Researcher: How does a small binder grip a mostly helical surface where tyrosine and histidine rings sit among acidic and basic side chains, many of them readily hydrated? That is the problem at this site on an XRE family transcriptional regulator from Bifidobacterium.

The target sequence is: MGDQNQYDYRELAYDLHKAAGDLLEDLVALRKSRCMTQRQLAAGMNVSQSYVSQIENGETNLVSLLTDYALEVGARITYVVEPAEQRPKGSRDAFRQEGIADGNGR

The starting minibinder, 64 residues long, is: MKKEQKRIVKRYMRKAKKKYGKKSRVIINMLLNTAEKNPNATEEELESYYEESVDIFEEGEARR

The predicted pose of the binder on its target:
Amino acid sequence: MGDQNQYDYRELAYDLHKAAGDLLEDLVALRKSRCMTQRQLAAGMNVSQSYVSQIENGETNLVSLLTDYALEVGARITYVVEPAEQRPKGSRDAFRQEGIADGNGR
Amino acid sequence: MKKEQKRIVKRYMRKAKKKYGKKSRVIINMLLNTAEKNPNATEEELESYYEESVDIFEEGEARR
Repeated sequence: MGDQNQYDYRELAYDLHKAAGDLLEDLVALRKSRCMTQRQLAAGMNVSQSYVSQIENGETNLVSLLTDYALEVGARITYVVEPAEQRPKGSRDAFRQEGIADGNGR
Repeated sequence: MKKEQKRIVKRYMRKAKKKYGKKSRVIINMLLNTAEKNPNATEEELESYYEESVDIFEEGEARR
């Protein structure tokens, strides 16, 4: 059916931009939990500290194209940020894959 | 965006941060996204983009 919208465009815009902001907030929280300064992160990225600051304040369009795509497609995005040393658990597919129970086969 | 537009947008970003604190990130993301797509926007159009972003944000916060 060509019934234009199965979703509230304004509500989706809010959800997508909130998700993008939450992603950045979660990444910043992880950086801070490692006691890493913006300068140290910038050095590792080979960029200026000012550039890292712009990323963290949402002053770059790092996720903007993806957000535009999702908004026009009618998709809601949720980002999950986990420390890299932590293995993903509790995924629906992970539970189905390994041992059926909790997906922990280690 | 052009240099003059960046200056105007930064002014609204500061206004949003002062009024809404960290939650202003939602407003700023929407404003920046729209402004980048409209490189010839006038100051009046940029103000309109900001006001729309604030409206969408406030509606979303009310739904939470």

Modeller: Any polar group it buries needs a partner to make up for the water lost. All the structures and outcomes we discuss are computed predictions, plausible but unconfirmed by measurement. Each variant is built on, and compared with, the best design so far, which we call the reference.

Researcher: Does the E59K variant enhance binding to the target?

Modeller: No, predicted binding is about the same, so the starting design remains the reference. Binder Glu59, in helix 3, forms a salt bridge with target Arg10, whereas lysine puts a like charge there. Binder Asp55 picks up a bridge to that arginine and binder Glu61 settles against target Tyr14, which may compensate.

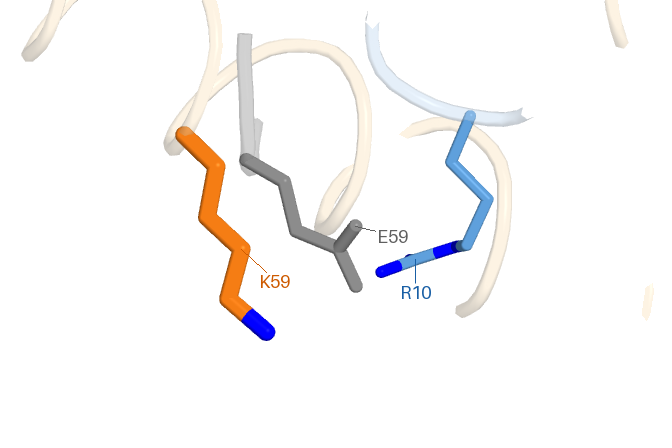
E59K beside target Arg10, with the old side chain in gray, the new one in orange and target residues in blue. Only one of the repeated predictions is pictured each time, with dashes for its possible hydrogen bonds; the text counts only contacts that most of the models share.

Researcher: Is binding worse or better with R64Q?

Modeller: Better, by prediction, and this variant becomes the reference. The binder's terminal Arg64 lies against target Tyr14 and Lys18, bringing two positive charges together. Neutral glutamine only grazes Tyr14 and probably relieves that repulsion. Elsewhere, binder Lys17 gains a salt bridge to target Glu59, while binder Val26 and Glu61 gain packing against target His17 and Tyr14, respectively.

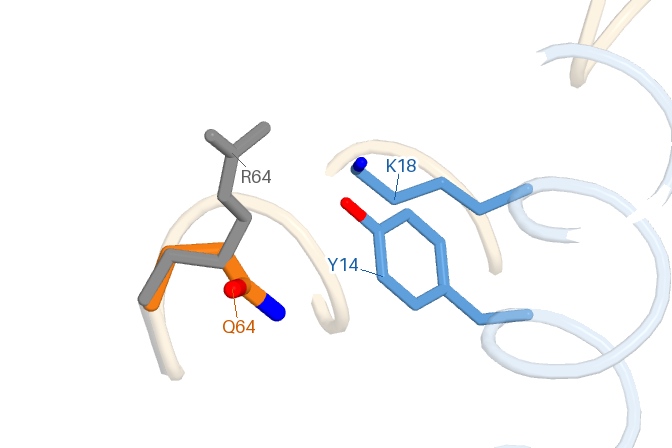
R64Q with target Tyr14 and Lys18.

Researcher: Is it true, as my colleague thinks, that I56D binds more poorly than the reference?

Modeller: Yes, it is predicted to bind far more poorly. Binder Ile56, in helix 3, rests against target Arg10 and Tyr14. With aspartate, the binder cannot be placed reliably, so the new contacts are unknown. A short, charged side chain is probably a poor substitute for hydrophobic packing on that ring.

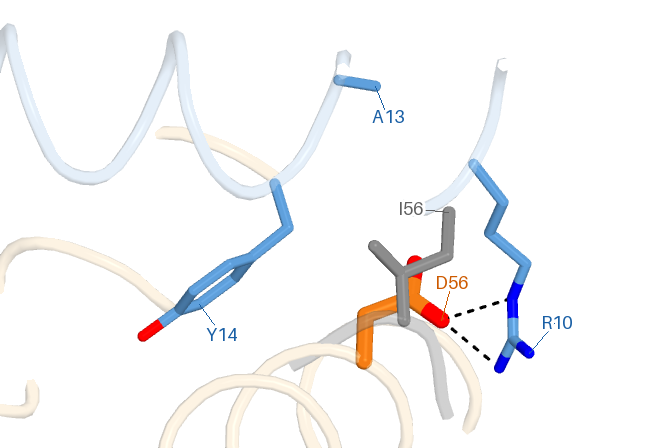
I56D with target Arg10, Ala13 and Tyr14.

Researcher: Does N33S reduce the binder's affinity?

Modeller: Yes, computed affinity decreases. Binder Asn33, in helix 2, hydrogen-bonds to target Asp68, and so does serine. The shorter side chain may make that bond with poorer geometry, but the contacts alone do not explain the loss.

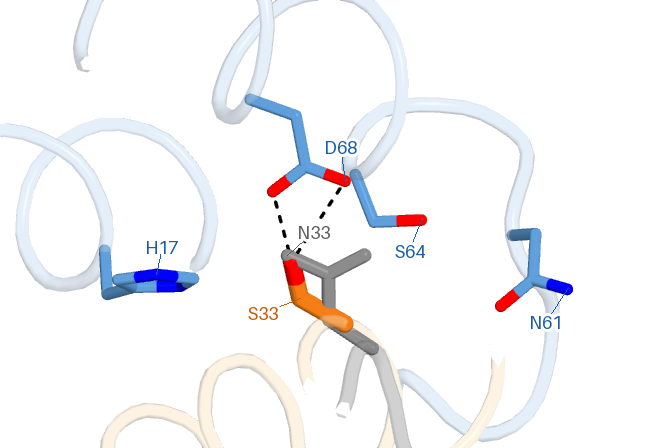
N33S with target His17, Asn61, Ser64 and Asp68.

Researcher: Which direction does binding move with R63I?

Modeller: Downward, in the prediction. Binder Arg63, in helix 3, both leans on target Glu11 and forms a salt bridge with it. Isoleucine keeps the contact but cannot pair with the charge, a loss that seems to outweigh new packing between binder Asn29 and target His17.

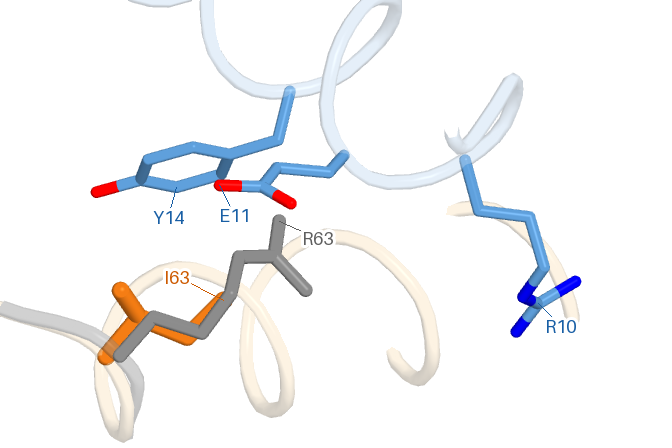
R63I with target Arg10, Glu11 and Tyr14.

Researcher: Relative to the reference, would Q64Y be expected to raise or lower binding?

Modeller: Lower it, most likely. Binder Gln64 brushes target Tyr14, while tyrosine finds no lasting contact. Leaving a large ring without a partner may be unfavorable, though so small a contact change explains little. Glutamine stays.

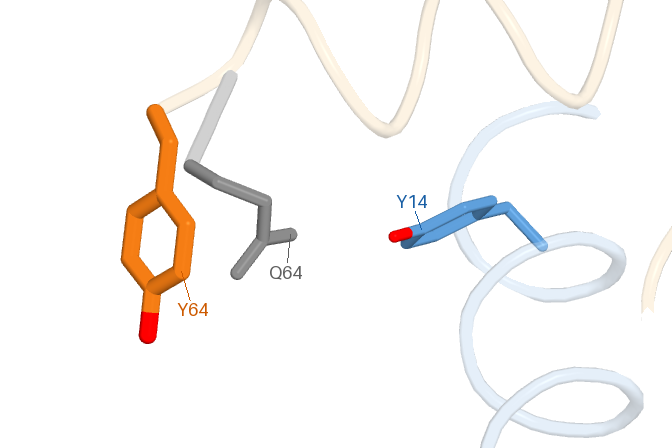
Q64Y with target Tyr14.

Researcher: Does the M13L variant enhance binding?

Modeller: No, it reduces predicted binding. Binder Met13, in helix 1, lies against target Glu59, and leucine does not hold that contact. Binder Lys17 also loses its salt bridge to this glutamate, and binder Leu32 its packing there, suggesting that the whole patch loosens.

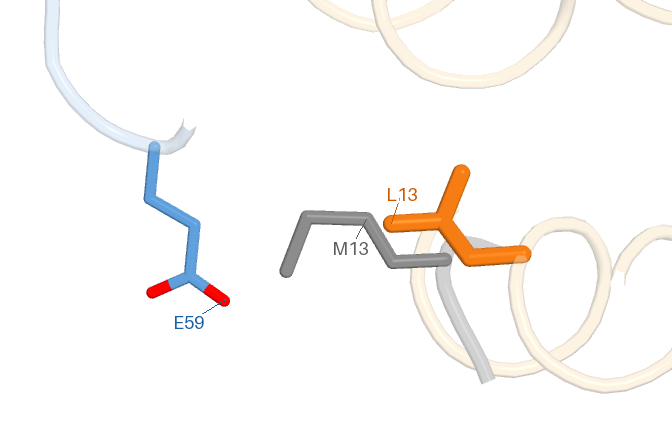
M13L with target Glu59.

Researcher: Is binding worse or better with M30Y?

Modeller: Far worse, as modelled. Binder Met30, in helix 2, sits against target His17. Tyrosine does too, adding a backbone hydrogen bond, and binder Asn29, Asn33 and Lys37 gain packing. However, binder Val26 loses its contact with His17. The bulky ring may shift how the helix sits, but the contacts do not account for so large a drop.

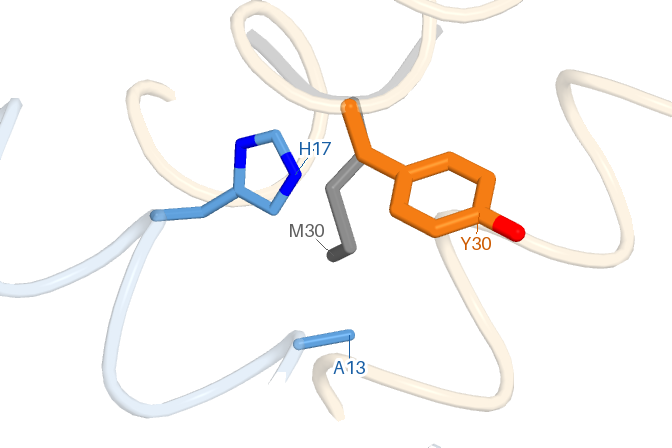
M30Y with target Ala13 and His17.

Researcher: My colleague thinks N29S binds more poorly than the reference. What is your opinion?

Modeller: It is predicted to bind more strongly, and N29S joins R64Q in the reference. Binder Asn29, in helix 2, only skims target His17, Ala20, Gly21 and a nearby loop. Serine nestles against His17 and hydrogen-bonds to it. Its small size probably lets the hydroxyl reach a good position beside the ring.

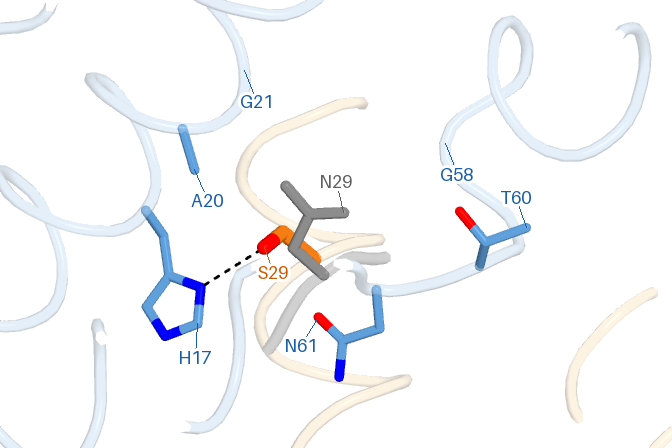
N29S with target His17, Ala20, Gly21, Gly58, Thr60 and Asn61.

Researcher: Does M13I reduce affinity for the target?

Modeller: No, predicted affinity seems steady, and the reference keeps methionine. Isoleucine preserves the packing of binder Met13 against target Glu59. Since leucine loses that contact and fares worse, shape appears to matter here beyond hydrophobicity alone.

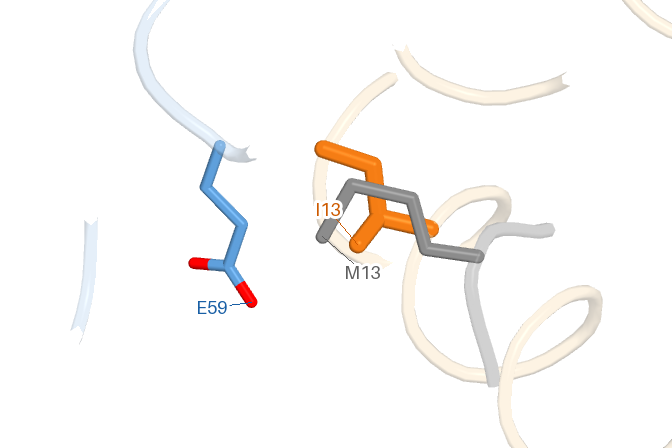
M13I with target Glu59.

Researcher: Which way does binding move with R63Y?

Modeller: Downward, by prediction. Binder Arg63 offers target Glu11 both packing and an opposite charge, whereas tyrosine makes no persistent target contact. Together with the isoleucine result at this position, that points to the salt bridge as the useful feature.

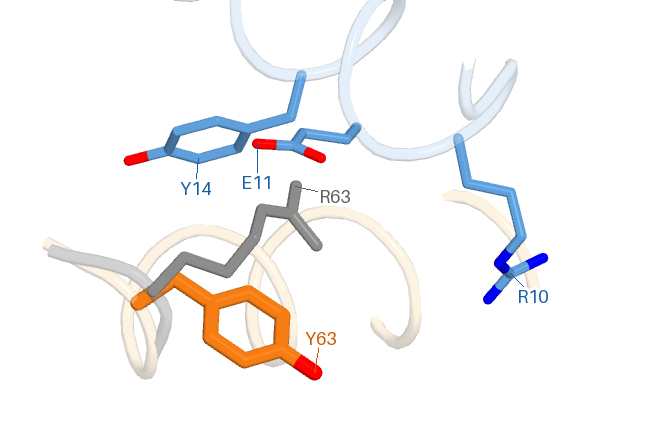
R63Y with target Arg10, Glu11 and Tyr14.

Researcher: Would E52D be expected to raise or lower binding?

Modeller: Neither; expected binding is about the same, so glutamate stays. Binder Glu52, in helix 3, forms a salt bridge with target Arg10, and aspartate retains it. The long, flexible arginine can presumably accommodate the shorter acid.

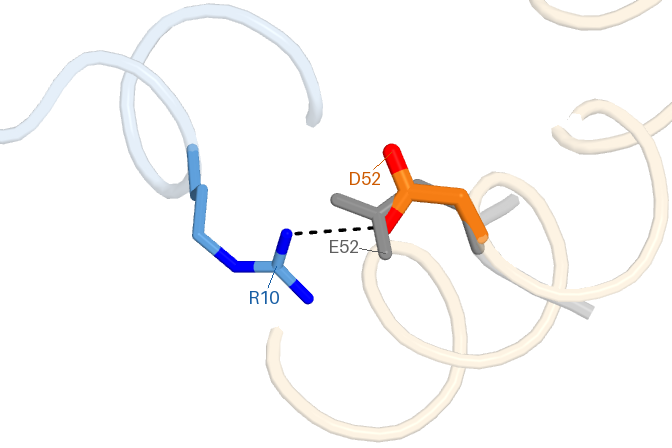
E52D with target Arg10.

Researcher: Does the V26N variant enhance binding?

Modeller: No, modelled binding weakens. Binder Val26, in helix 2, fits against target Tyr14, His17 and Lys18. Asparagine keeps the two rings but loses the lysine. It probably also pays for partly burying an amide that gains no hydrogen bond to the target.

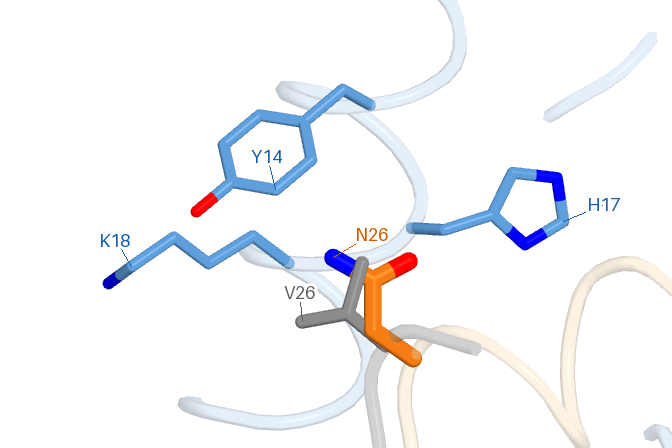
V26N with target Tyr14, His17 and Lys18.

Researcher: Is binding worse or better with K22R?

Modeller: Neither; the prediction is essentially unchanged, and lysine stays. Binder Lys22, in helix 2, touches target Glu25 without a salt bridge, while arginine settles on no target residue. That contact seems to contribute little.

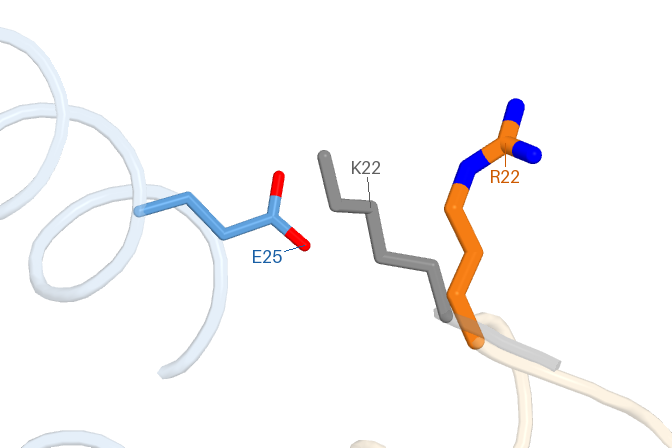
K22R with target Glu25.

Researcher: Is my colleague right that E52P binds more poorly than the reference?

Modeller: Yes, the prediction agrees. Proline removes the salt bridge from binder Glu52 to target Arg10 and offers no stable contact in return. Binder Arg25 also loses its packing against target Gly21 and Leu24. Proline lacks the backbone hydrogen that helices use for bonding, so a distortion of helix 3 may spread across the interface.

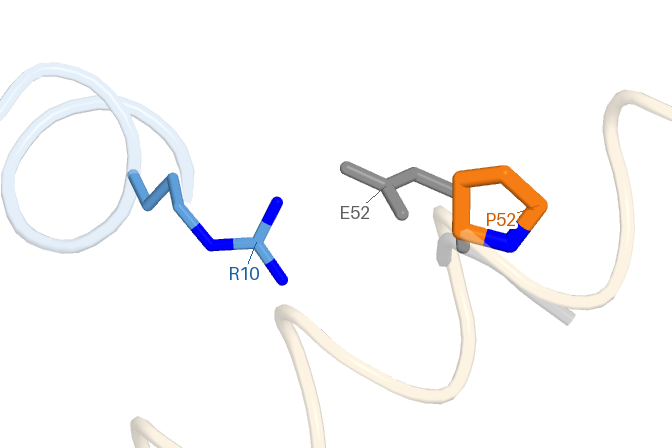
E52P with target Arg10.

Researcher: Does N33Q reduce the binder's affinity?

Modeller: Yes, predicted affinity falls. In the current reference, binder Asn33 rests on target His17 and hydrogen-bonds to target Asp68. Glutamine packs against and hydrogen-bonds to both, so the contacts leave the decline unexplained. With shorter serine also worse, asparagine may simply have the best-fitting length.

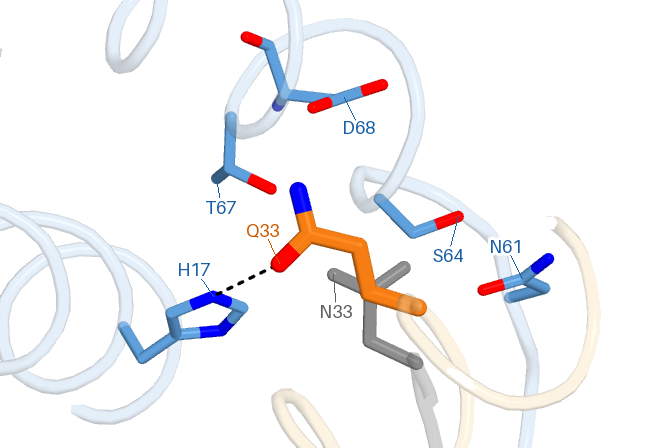
N33Q with target His17, Asn61, Ser64, Thr67 and Asp68.

Researcher: Which direction does binding move with L32E?

Modeller: Downward, as computed. Binder Leu32, in helix 2, lies against Glu59 and Asn61 in a target loop. Glutamate merely grazes target Gly58, perhaps because the acidic loop repels it. Packing is also lost between binder Met13 and target Glu59, and between binder Arg25 and target Leu24.

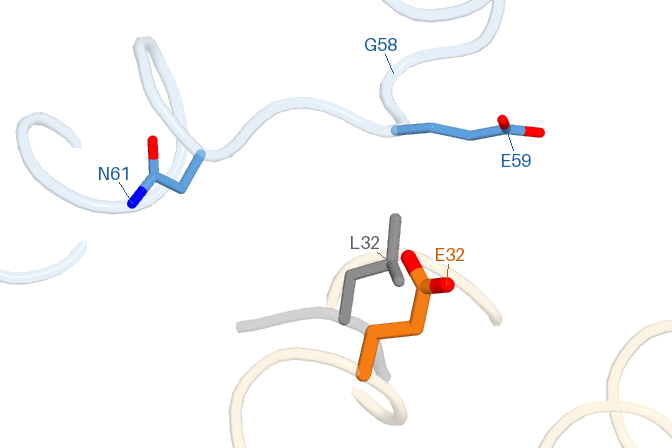
L32E with target Gly58, Glu59 and Asn61.

Researcher: Relative to the reference, would G60L raise or lower binding?

Modeller: It is expected to lower it sharply. Binder Gly60, in helix 3, scarcely meets target Tyr14. Leucine presses against target Glu11 and Tyr14, and binder Met30 gains contact with Tyr14, but binder Arg63 loses its packing on Glu11. The added bulk may wedge apart surfaces that otherwise fit closely.

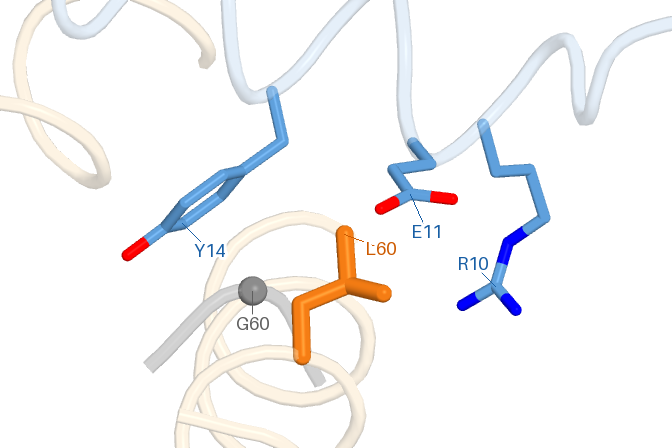
G60L with target Arg10, Glu11 and Tyr14.

Researcher: Does the K17R variant enhance binding?

Modeller: No, predicted binding is comparable, and the reference stands. There, binder Lys17 in helix 1 only brushes target Asn57 and Glu59. Arginine hydrogen-bonds to the Asn57 backbone and adds packing and a salt bridge with Glu59. The cost of dehydrating and ordering it may cancel those gains.

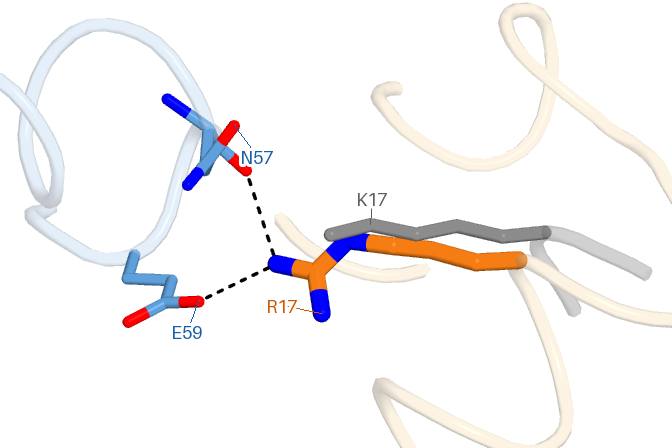
K17R with target Asn57 and Glu59.

Researcher: Which design is best overall?

Modeller: The one carrying R64Q+N29S. It is predicted to bind far better than the start, with moderate confidence in the modelled interface.

Its sequence is: MKKEQKRIVKRYMRKAKKKYGKKSRVIISMLLNTAEKNPNATEEELESYYEESVDIFEEGEARQ

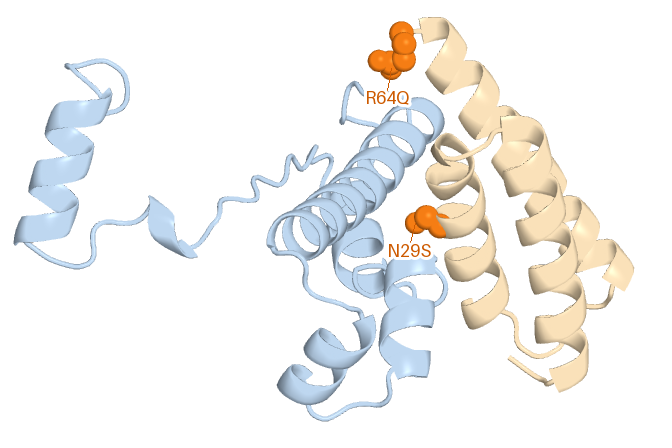
The whole final complex, with the target in pale blue, the binder in pale orange and the side chains changed by R64Q+N29S as orange spheres.

Researcher: So what does this target want from a binder?

Modeller: The predictions favor close packing around target Tyr14 and His17, supplied by the binder's nonpolar Val26, Met30 and Ile56. They also favor polar side chains of a particular size: binder Ser29 bonding to target His17, and binder Asn33 to target Asp68. Against the target loop at Glu59, they prefer binder Leu32, with methionine or isoleucine at position 13.

Around these contacts, they favor complementary charges, with either acid at binder position 52 for target Arg10, and binder Arg63 for target Glu11. Near target Lys18, glutamine is preferred to arginine or tyrosine at the binder's end. Binder positions 17, 22 and 59 tolerate the mutations tried. Binder Arg25, Glu36, Lys37 and Glu61 also make polar contacts, but no variant tests them directly.

The predictions argue against polar replacements at binder positions 26, 32 and 56, extra bulk at 30 and 60, proline at 52, and losing the charge at 63. They favor fit over added contacts, since several variants touch the target more and still fare worse.